The target is a CRM domain-containing protein from Pseudomonadota.

Target sequence: MLQISSAQRRELRAKAHDLNPVVSIAENGLTEGVLKEIEMNLNAHELIKIRVYGDSRENRLAYYEQICARLGAAPVQHIGKLLVVFRPIPAEIAAVNAKKAPKPRRPIPAAPRKSKRAFQG

Starting minibinder sequence: DEDDDEEKKNQKNIERLMKQFYRLYKKVEEMEKNGGGDEKEAKKLLKKLRKIRRKLRRAMEEERG

Structure prediction before any mutation:
Amino acid sequence: MLQISSAQRRELRAKAHDLNPVVSIAENGLTEGVLKEIEMNLNAHELIKIRVYGDSRENRLAYYEQICARLGAAPVQHIGKLLVVFRPIPAEIAAVNAKKAPKPRRPIPAAPRKSKRAFQG
Amino acid sequence: DEDDDEEKKNQKNIERLMKQFYRLYKKVEEMEKNGGGDEKEAKKLLKKLRKIRRKLRRAMEEERG
């Protein structure tokens, strides 16, 4: 499980507010296929939102723990049926924790992607 | 069946990128745990990881269209 500072968690929560879920955990639960999909999205986007279907809070908490432990991700936020996780490249974590580094390069542009256009056919 | 062939090709590309990402990610993680890794080598690995991340993002976008 990745550790992050309170300040970083707060920043990530703000960024996550505008995200749409990219992975869903359905009735089959947290399968190896779902874990692979979560890791793929973490590798691509670092900060992602996961939707969990079903009414079991106990399942949601179990899934959250497993995802963070197995993938080495940090828990950012658990709101209702949404789980927010973060896993950056390790050296970027060290740079963030240093805090005294020079102004970093431009942060990740969190601008919404335009992939929701009507070209879904 | 054309869509299946193209999808299989893209899935293999994604799998390849994931394997490459995983290998380099583990190298950087190990260097960070040791605390005494070569900083120049770590920077090179980080550059490669960021490049693979960009390719992965593109491959995932192609999967939809």
């Amino acid at each position: 499980m990745l550790q992050i500072s309170s300040a970083q968690r707060r920043e990530l929560r703000a960024k996550a507010h505008d995200l749409n879920p990219v992975v869903s955990i359905a009735e089959n639960g947290l399968t190896e296929g779902v874990l692979k999909e979560i890791e793929m999205n973490l590798n691509a986007h670092e900060l992602i939102k996961i939707r969990v279907y079903g009414d079991s809070r106990e399942n949601r908490l179990a899934y959250y723990e497993q995802i963070c432990a197995r993938l080495g991700a940090a828990p950012v936020q658990h709101i209702g049926k949404l789980l927010v996780v973060f896993r950056p490249i390790p050296a970027e974590i060290a740079a963030v924790n240093a805090k005294k580094a020079p102004k970093p390069r431009r942060p990740i542009p969190a601008a919404p992607r335009k992939s929701k256009r009507a070209f879904q056919g | 069946d054309e869509d299946d062939d193209e999808e299989k090709k893209n899935q293999k590309n994604i799998e390849r990128l994931m394997k490459q990402f995983y290998r380099l990610y583990k190298k950087v993680e190990e260097m960070e745990k040791n605390g005494g890794g070569d900083e120049k080598e770590a920077k090179k690995l980080l550059k490669k990881l960021r490049k693979i991340r960009r390719k992965l993002r593109r491959a995932m976008e192609e999967e939809r269209g």

All structures and effects of substitutions described here are computed predictions, not measurements.

## Design 1: M18N/K47R/L56M

What happens when the starting binder takes M18N in helix 1 and K47R/L56M in helix 2?

Prediction: The modelled interface improves, and this becomes the working design. M18 lay against target E39, M40 and N43; the smaller, polar N18 keeps M40 and hydrogen-bonds to N43. M56 touches target N43 and A44 as leucine did, and position 47 has no steady partner. The hydrogen bond plausibly helps, though no substitution is tested alone.

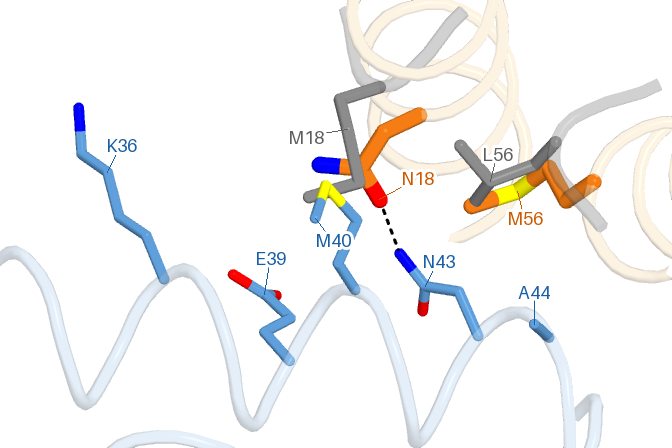
M18N and L56M beside target K36, E39, M40, N43 and A44, with old side chains gray, new ones orange and target residues blue. These views use one predicted model apiece and draw its polar contacts as dashes; the description keeps to bonds found in a majority of the models.

## Design 2: Q11R

How does Q11R, adding a positive charge early in helix 1, affect the working design?

Prediction: It is expected to be a stronger binder, so R11 is kept. Q11 had no lasting contact, whereas the longer arginine forms a salt bridge with target E37. That charge pairing is the likely source of the gain.

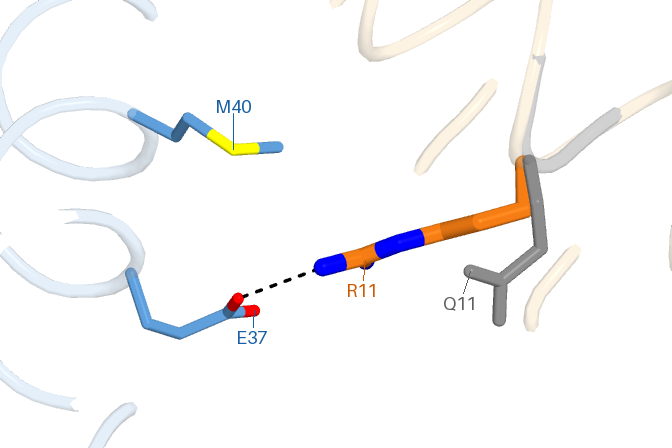
Q11R near target E37 and M40, with the old binder laid onto the new pose.

## Design 3: K26R

Does K26R, exchanging one positive side chain for another in helix 1, matter?

Prediction: The modelled interface is about as good as before, and K26 stays. Neither side chain engages the target. Binder V28 and E32 lose contact with target A91 and A94, respectively, at no apparent cost.

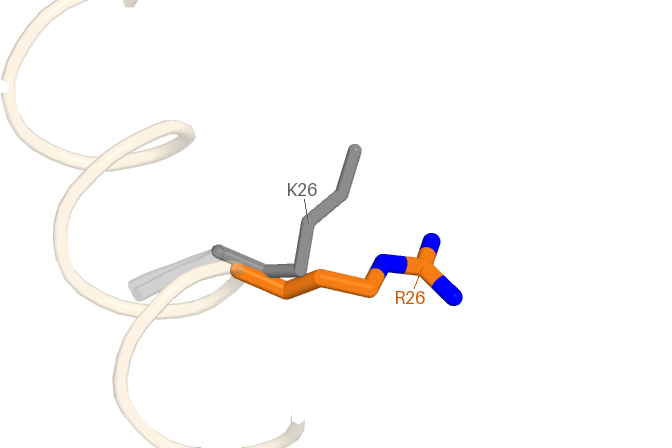
K26R, with no target residue close enough to draw.

## Design 4: N18F

What follows when N18F puts an aromatic ring on the binding face of helix 1?

Prediction: A weaker binder is expected, so N18 remains. Phenylalanine rests against target K36, E39 and M40 but cannot make asparagine's hydrogen bond to N43. Together with design 1, this suggests that a polar partner for target N43 is worth more here than hydrophobic bulk.

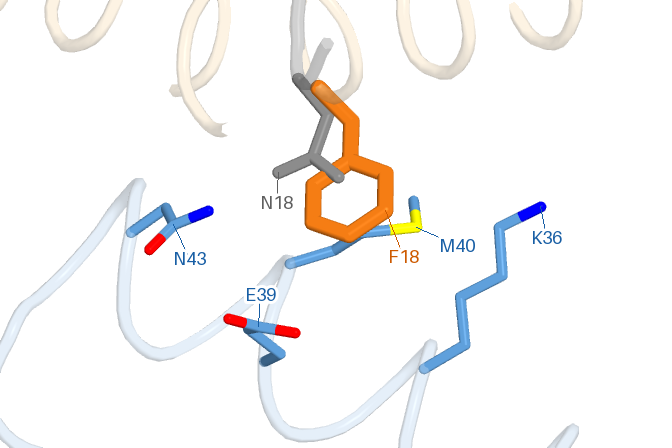
N18F among target K36, E39, M40 and N43.

## Design 5: F21L/Y22H/K33R

How does helix 1 respond to F21L/Y22H/K33R, which includes smaller replacements for two neighboring aromatics?

Prediction: The modelled interface deteriorates sharply, and all three are dropped. L21 still touches target N43, H22 loses tyrosine's faint contact with target E39, and position 33 stays unengaged. Elsewhere, binder Y25 leaves target R87, helix 2 loses some packing on target N43 and A44, and binder E63 nears the like-charged target E37. This rearrangement may explain the loss, but it cannot be traced to one substitution.

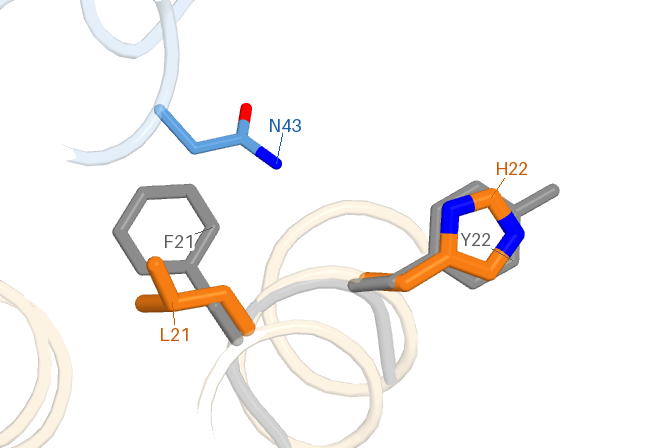
F21L and Y22H near target N43, with the old binder laid onto the new pose.

## Design 6: N13R/E29M

What comes of N13R/E29M, adding a positive charge to helix 1 and removing a negative one?

Prediction: Expected binding is essentially unchanged, and neither is adopted. Position 13 has no steady contact either way, and M29 lies against target P90 as glutamate did. A new salt bridge from binder E15 to target K36 brings no evident net benefit.

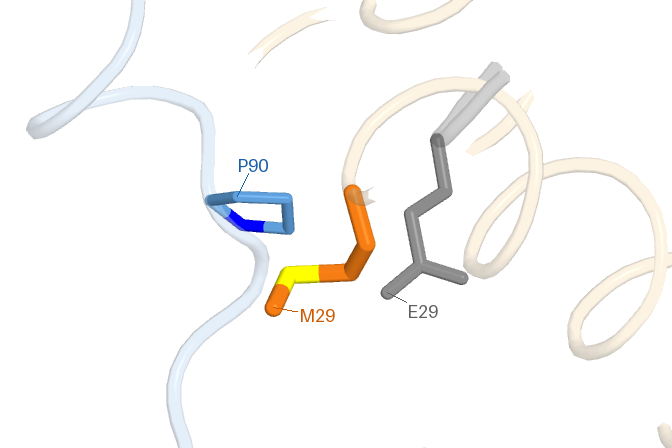
E29M beside target P90.

## Design 7: V28I/E32F/R53Y

What if helix 1 becomes more hydrophobic through V28I/E32F while helix 2 takes R53Y?

Prediction: This is expected to be a far weaker binder and is set aside. Previously V28 touched target P90 and A91, E32 touched target A94, and R53 met target A44 and formed a salt bridge with E46. The variant cannot be placed reliably, so its contacts are unknown. Removing arginine from an acidic patch is one possible cause.

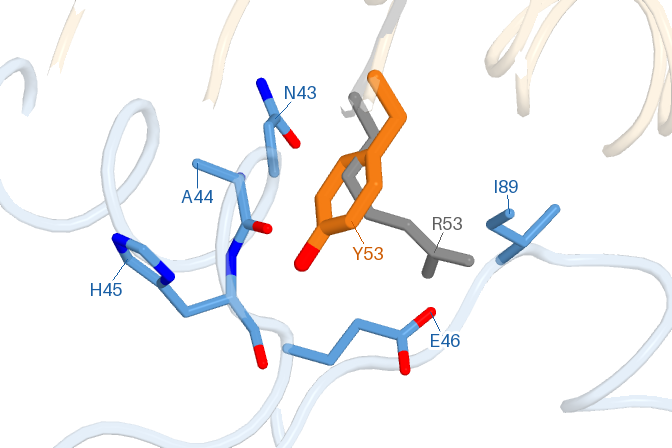
R53Y near target N43, A44, H45, E46 and I89, with the variant laid onto the earlier design's pose.

## Design 8: Y25N/V28I/M60L

How do Y25N/V28I in helix 1 and M60L in helix 2 fare together?

Prediction: The modelled interface deteriorates greatly, so the working design stands. Y25 hydrogen-bonded to target R87 and rested on P90, whereas the short N25 only grazes target I89, P90 and A91. I28 keeps target A91 but loses P90, and L60 keeps target N41 but loses M40 and A44. The salt bridge from binder R11 to target E37 also disappears. These losses may add up, despite some new contacts elsewhere.

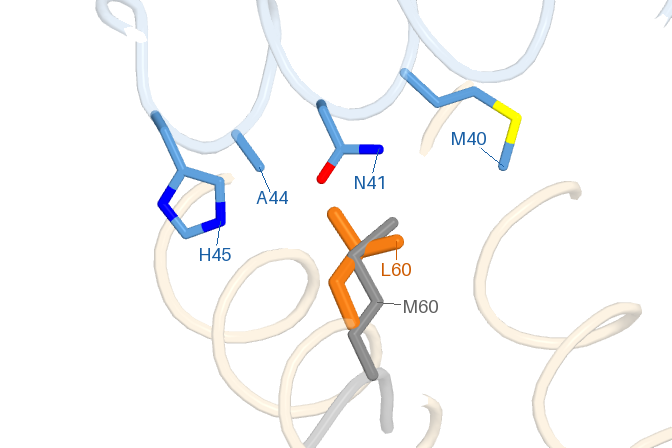
M60L beside target M40, N41, A44 and H45.

## Design 9: K8R

What does K8R do near the start of helix 1?

Prediction: Expected binding stays level, and K8 is retained. The charge is conserved, and neither residue has a steady target partner.

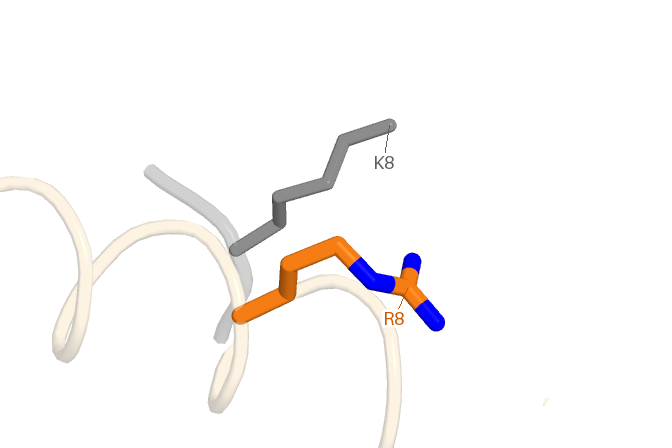
K8R, with no target residue near enough to show.

## Design 10: F21Y

Does adding a hydroxyl to an interface ring in helix 1, through F21Y, change anything?

Prediction: The modelled interface holds steady, and F21 stays. Both rings sit against target N43, and the hydroxyl finds no hydrogen bond to the target, which may be why it adds nothing.

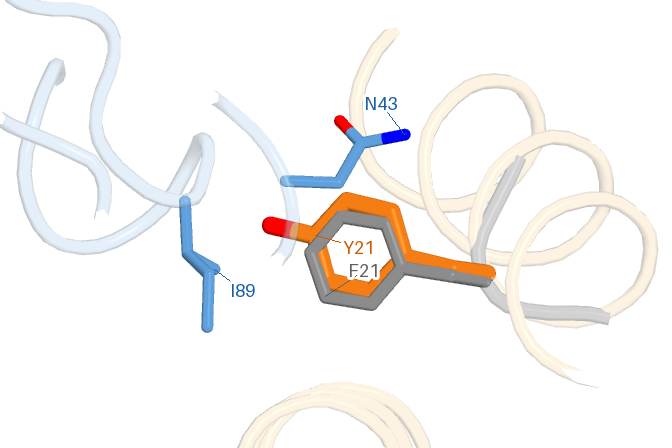
F21Y beside target N43 and I89.

## Design 11: D1G/Y25Q

What results from D1G at the binder's N terminus combined with Y25Q in helix 1?

Prediction: The binder is expected to be about as strong, and the pair is not carried forward. Position 1 has no steady contact. Q25 keeps target P90 but gives up tyrosine's packing and hydrogen bond with R87, suggesting that those interactions are dispensable.

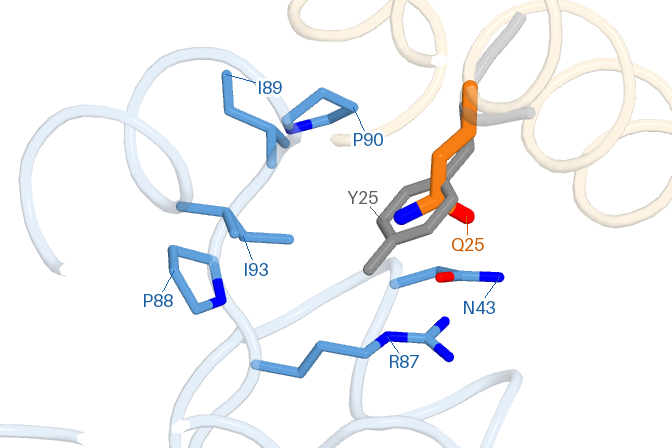
Y25Q near target N43, R87, P88, I89, P90 and I93.

## Design 12: Y25Q/M60L/E63Q

And if Y25Q is instead paired with M60L/E63Q near the end of helix 2?

Prediction: The modelled interface improves, and all three enter the working design. The binder shifts its pose. Q25 touches target P90 and A91 rather than R87 and P90, L60 retains only target N41, and Q63 hydrogen-bonds to target E37, where E63 had no steady contact. Binder Y22 gains hydrogen bonds to target E39 and N43, and binder E15 pairs with target K36, while helix 2 sheds some packing.

A neutral amide should suit the acidic target E37 better than glutamate does. Still, E63Q is not isolated, so the credit belongs to the combination.

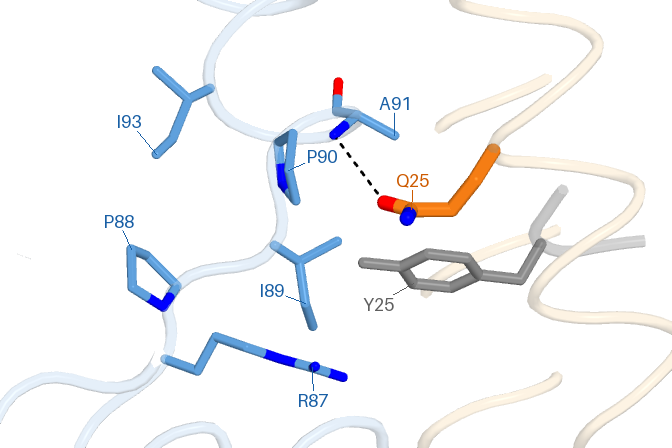
Y25Q near target R87, P88, I89, P90, A91 and I93.

## Design 13: R11S/E39P/A42L

What is the effect of R11S in helix 1 with E39P/A42L early in helix 2?

Prediction: Binding is expected to weaken, and none is kept. R11, although near the positive target K36, formed a salt bridge with E37; serine reaches neither. Proline removes the salt bridge from binder E39 to target K99, and L42 only brushes target A98. Binder Q63 also loses its hydrogen bond. The lost polar pairings probably outweigh new packing by binder L46 on target A91 and A95.

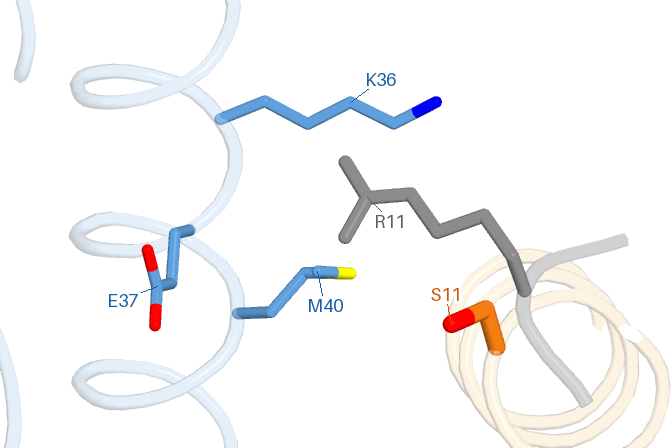
R11S near target K36, E37 and M40.

## Design 14: R11D/Y22S

How does R11D/Y22S, reversing a charge and removing a ring in helix 1, play out?

Prediction: The modelled interface deteriorates severely, and both are rejected. D11 cannot form arginine's salt bridge with target E37. S22 has a hydroxyl but seems too short to reproduce tyrosine's hydrogen bonds, only skimming target E39 and N43. The pose also moves, and either substitution could be responsible.

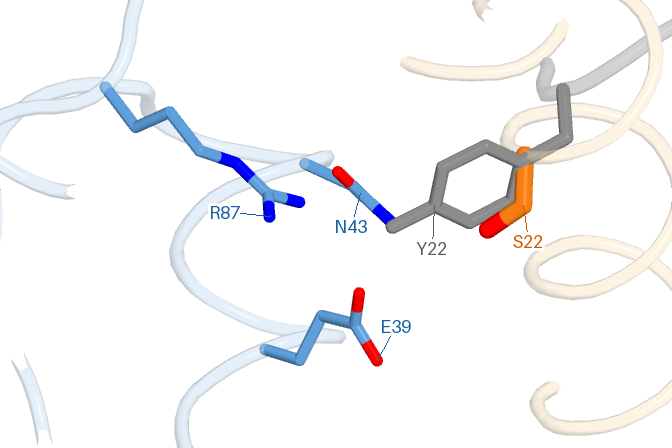
Y22S beside target E39, N43 and R87.

## Design 15: V28I/E29M

What happens when V28I and E29M, each seen in other combinations, meet late in helix 1?

Prediction: A stronger binder is expected, and both join the working design. I28 touches target A91 as valine did. E29 had no steady contact in this pose, but M29 lies across target P90, A91 and A94, and binder R50 gains packing on target E92. Methionine plausibly suits this small nonpolar patch. It reached only target P90 in design 6, so any benefit may depend on the shifted pose or on I28.

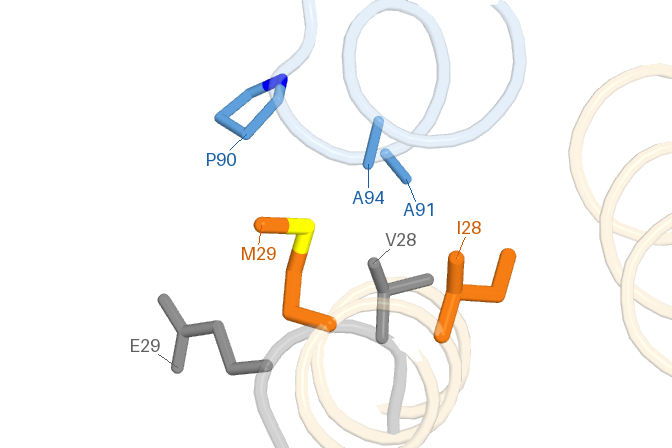
E29M and V28I beside target P90, A91 and A94.

## Design 16: D3E

Does lengthening an acidic side chain at the start of helix 1, with D3E, make a difference?

Prediction: The modelled interface is comparable, and D3 stays. Neither residue engages the target, and binder Q25 loses its packing on target A91 without evident penalty.

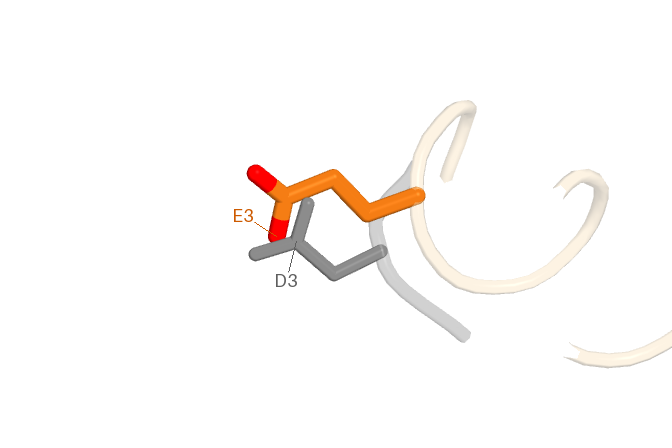
D3E, with no target residue close enough to appear.

## The final design and what the target favors

Design 15 is the best overall and is expected to be a far stronger binder than the start. It carries Q11R/M18N/Y25Q/V28I/E29M/K47R/L56M/M60L/E63Q.

Final sequence: DEDDDEEKKNRKNIERLNKQFYRLQKKIMEMEKNGGGDEKEAKKLLRKLRKIRRKMRRALEEQRG

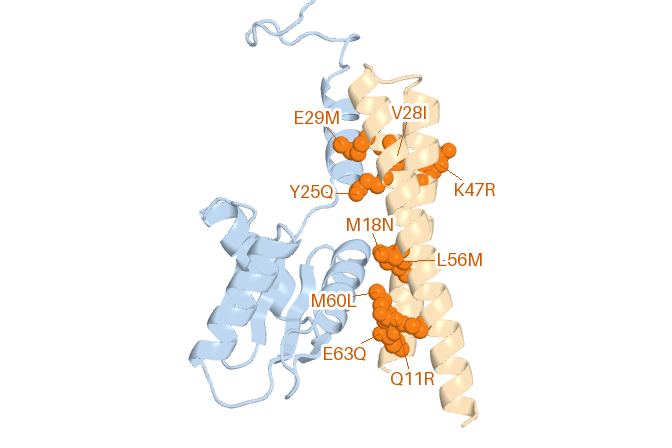
The final complex, with the target pale blue, the binder pale orange and side chains that differ from the start as orange spheres.

Along the target helix from K36 to H45, the predictions favor matched polar partners around a nonpolar contact. Binder R11 and Q63 meet target E37, binder E15 meets target K36, and binder N18 and Y22 hydrogen-bond to target N43, with Y22 also reaching target E39 and R87. Binder I14, N18 and M56 cover target M40, while binder L60 touches target N41. Arginine at 11 and asparagine at 18 have the clearest support, from single substitutions.

Around target I89 to A95, the predictions favor mostly nonpolar packing: an aromatic ring at binder position 21, with I28, M29 and L46, alongside a polar Q25. Arginines on helix 2 complete the interface. R50 and R53 form salt bridges with target E92, and R53 and R57 hydrogen-bond to the target backbone around A44.

The predictions argue against phenylalanine at binder position 18. Less certainly, because the substitutions came in groups, they disfavor a short or acidic residue at 11, smaller side chains at 21 and 22, asparagine at 25, and the loss of binder E39 or R53. Conservative swaps away from the interface, at binder positions 3, 8 and 26, offer no predicted gain.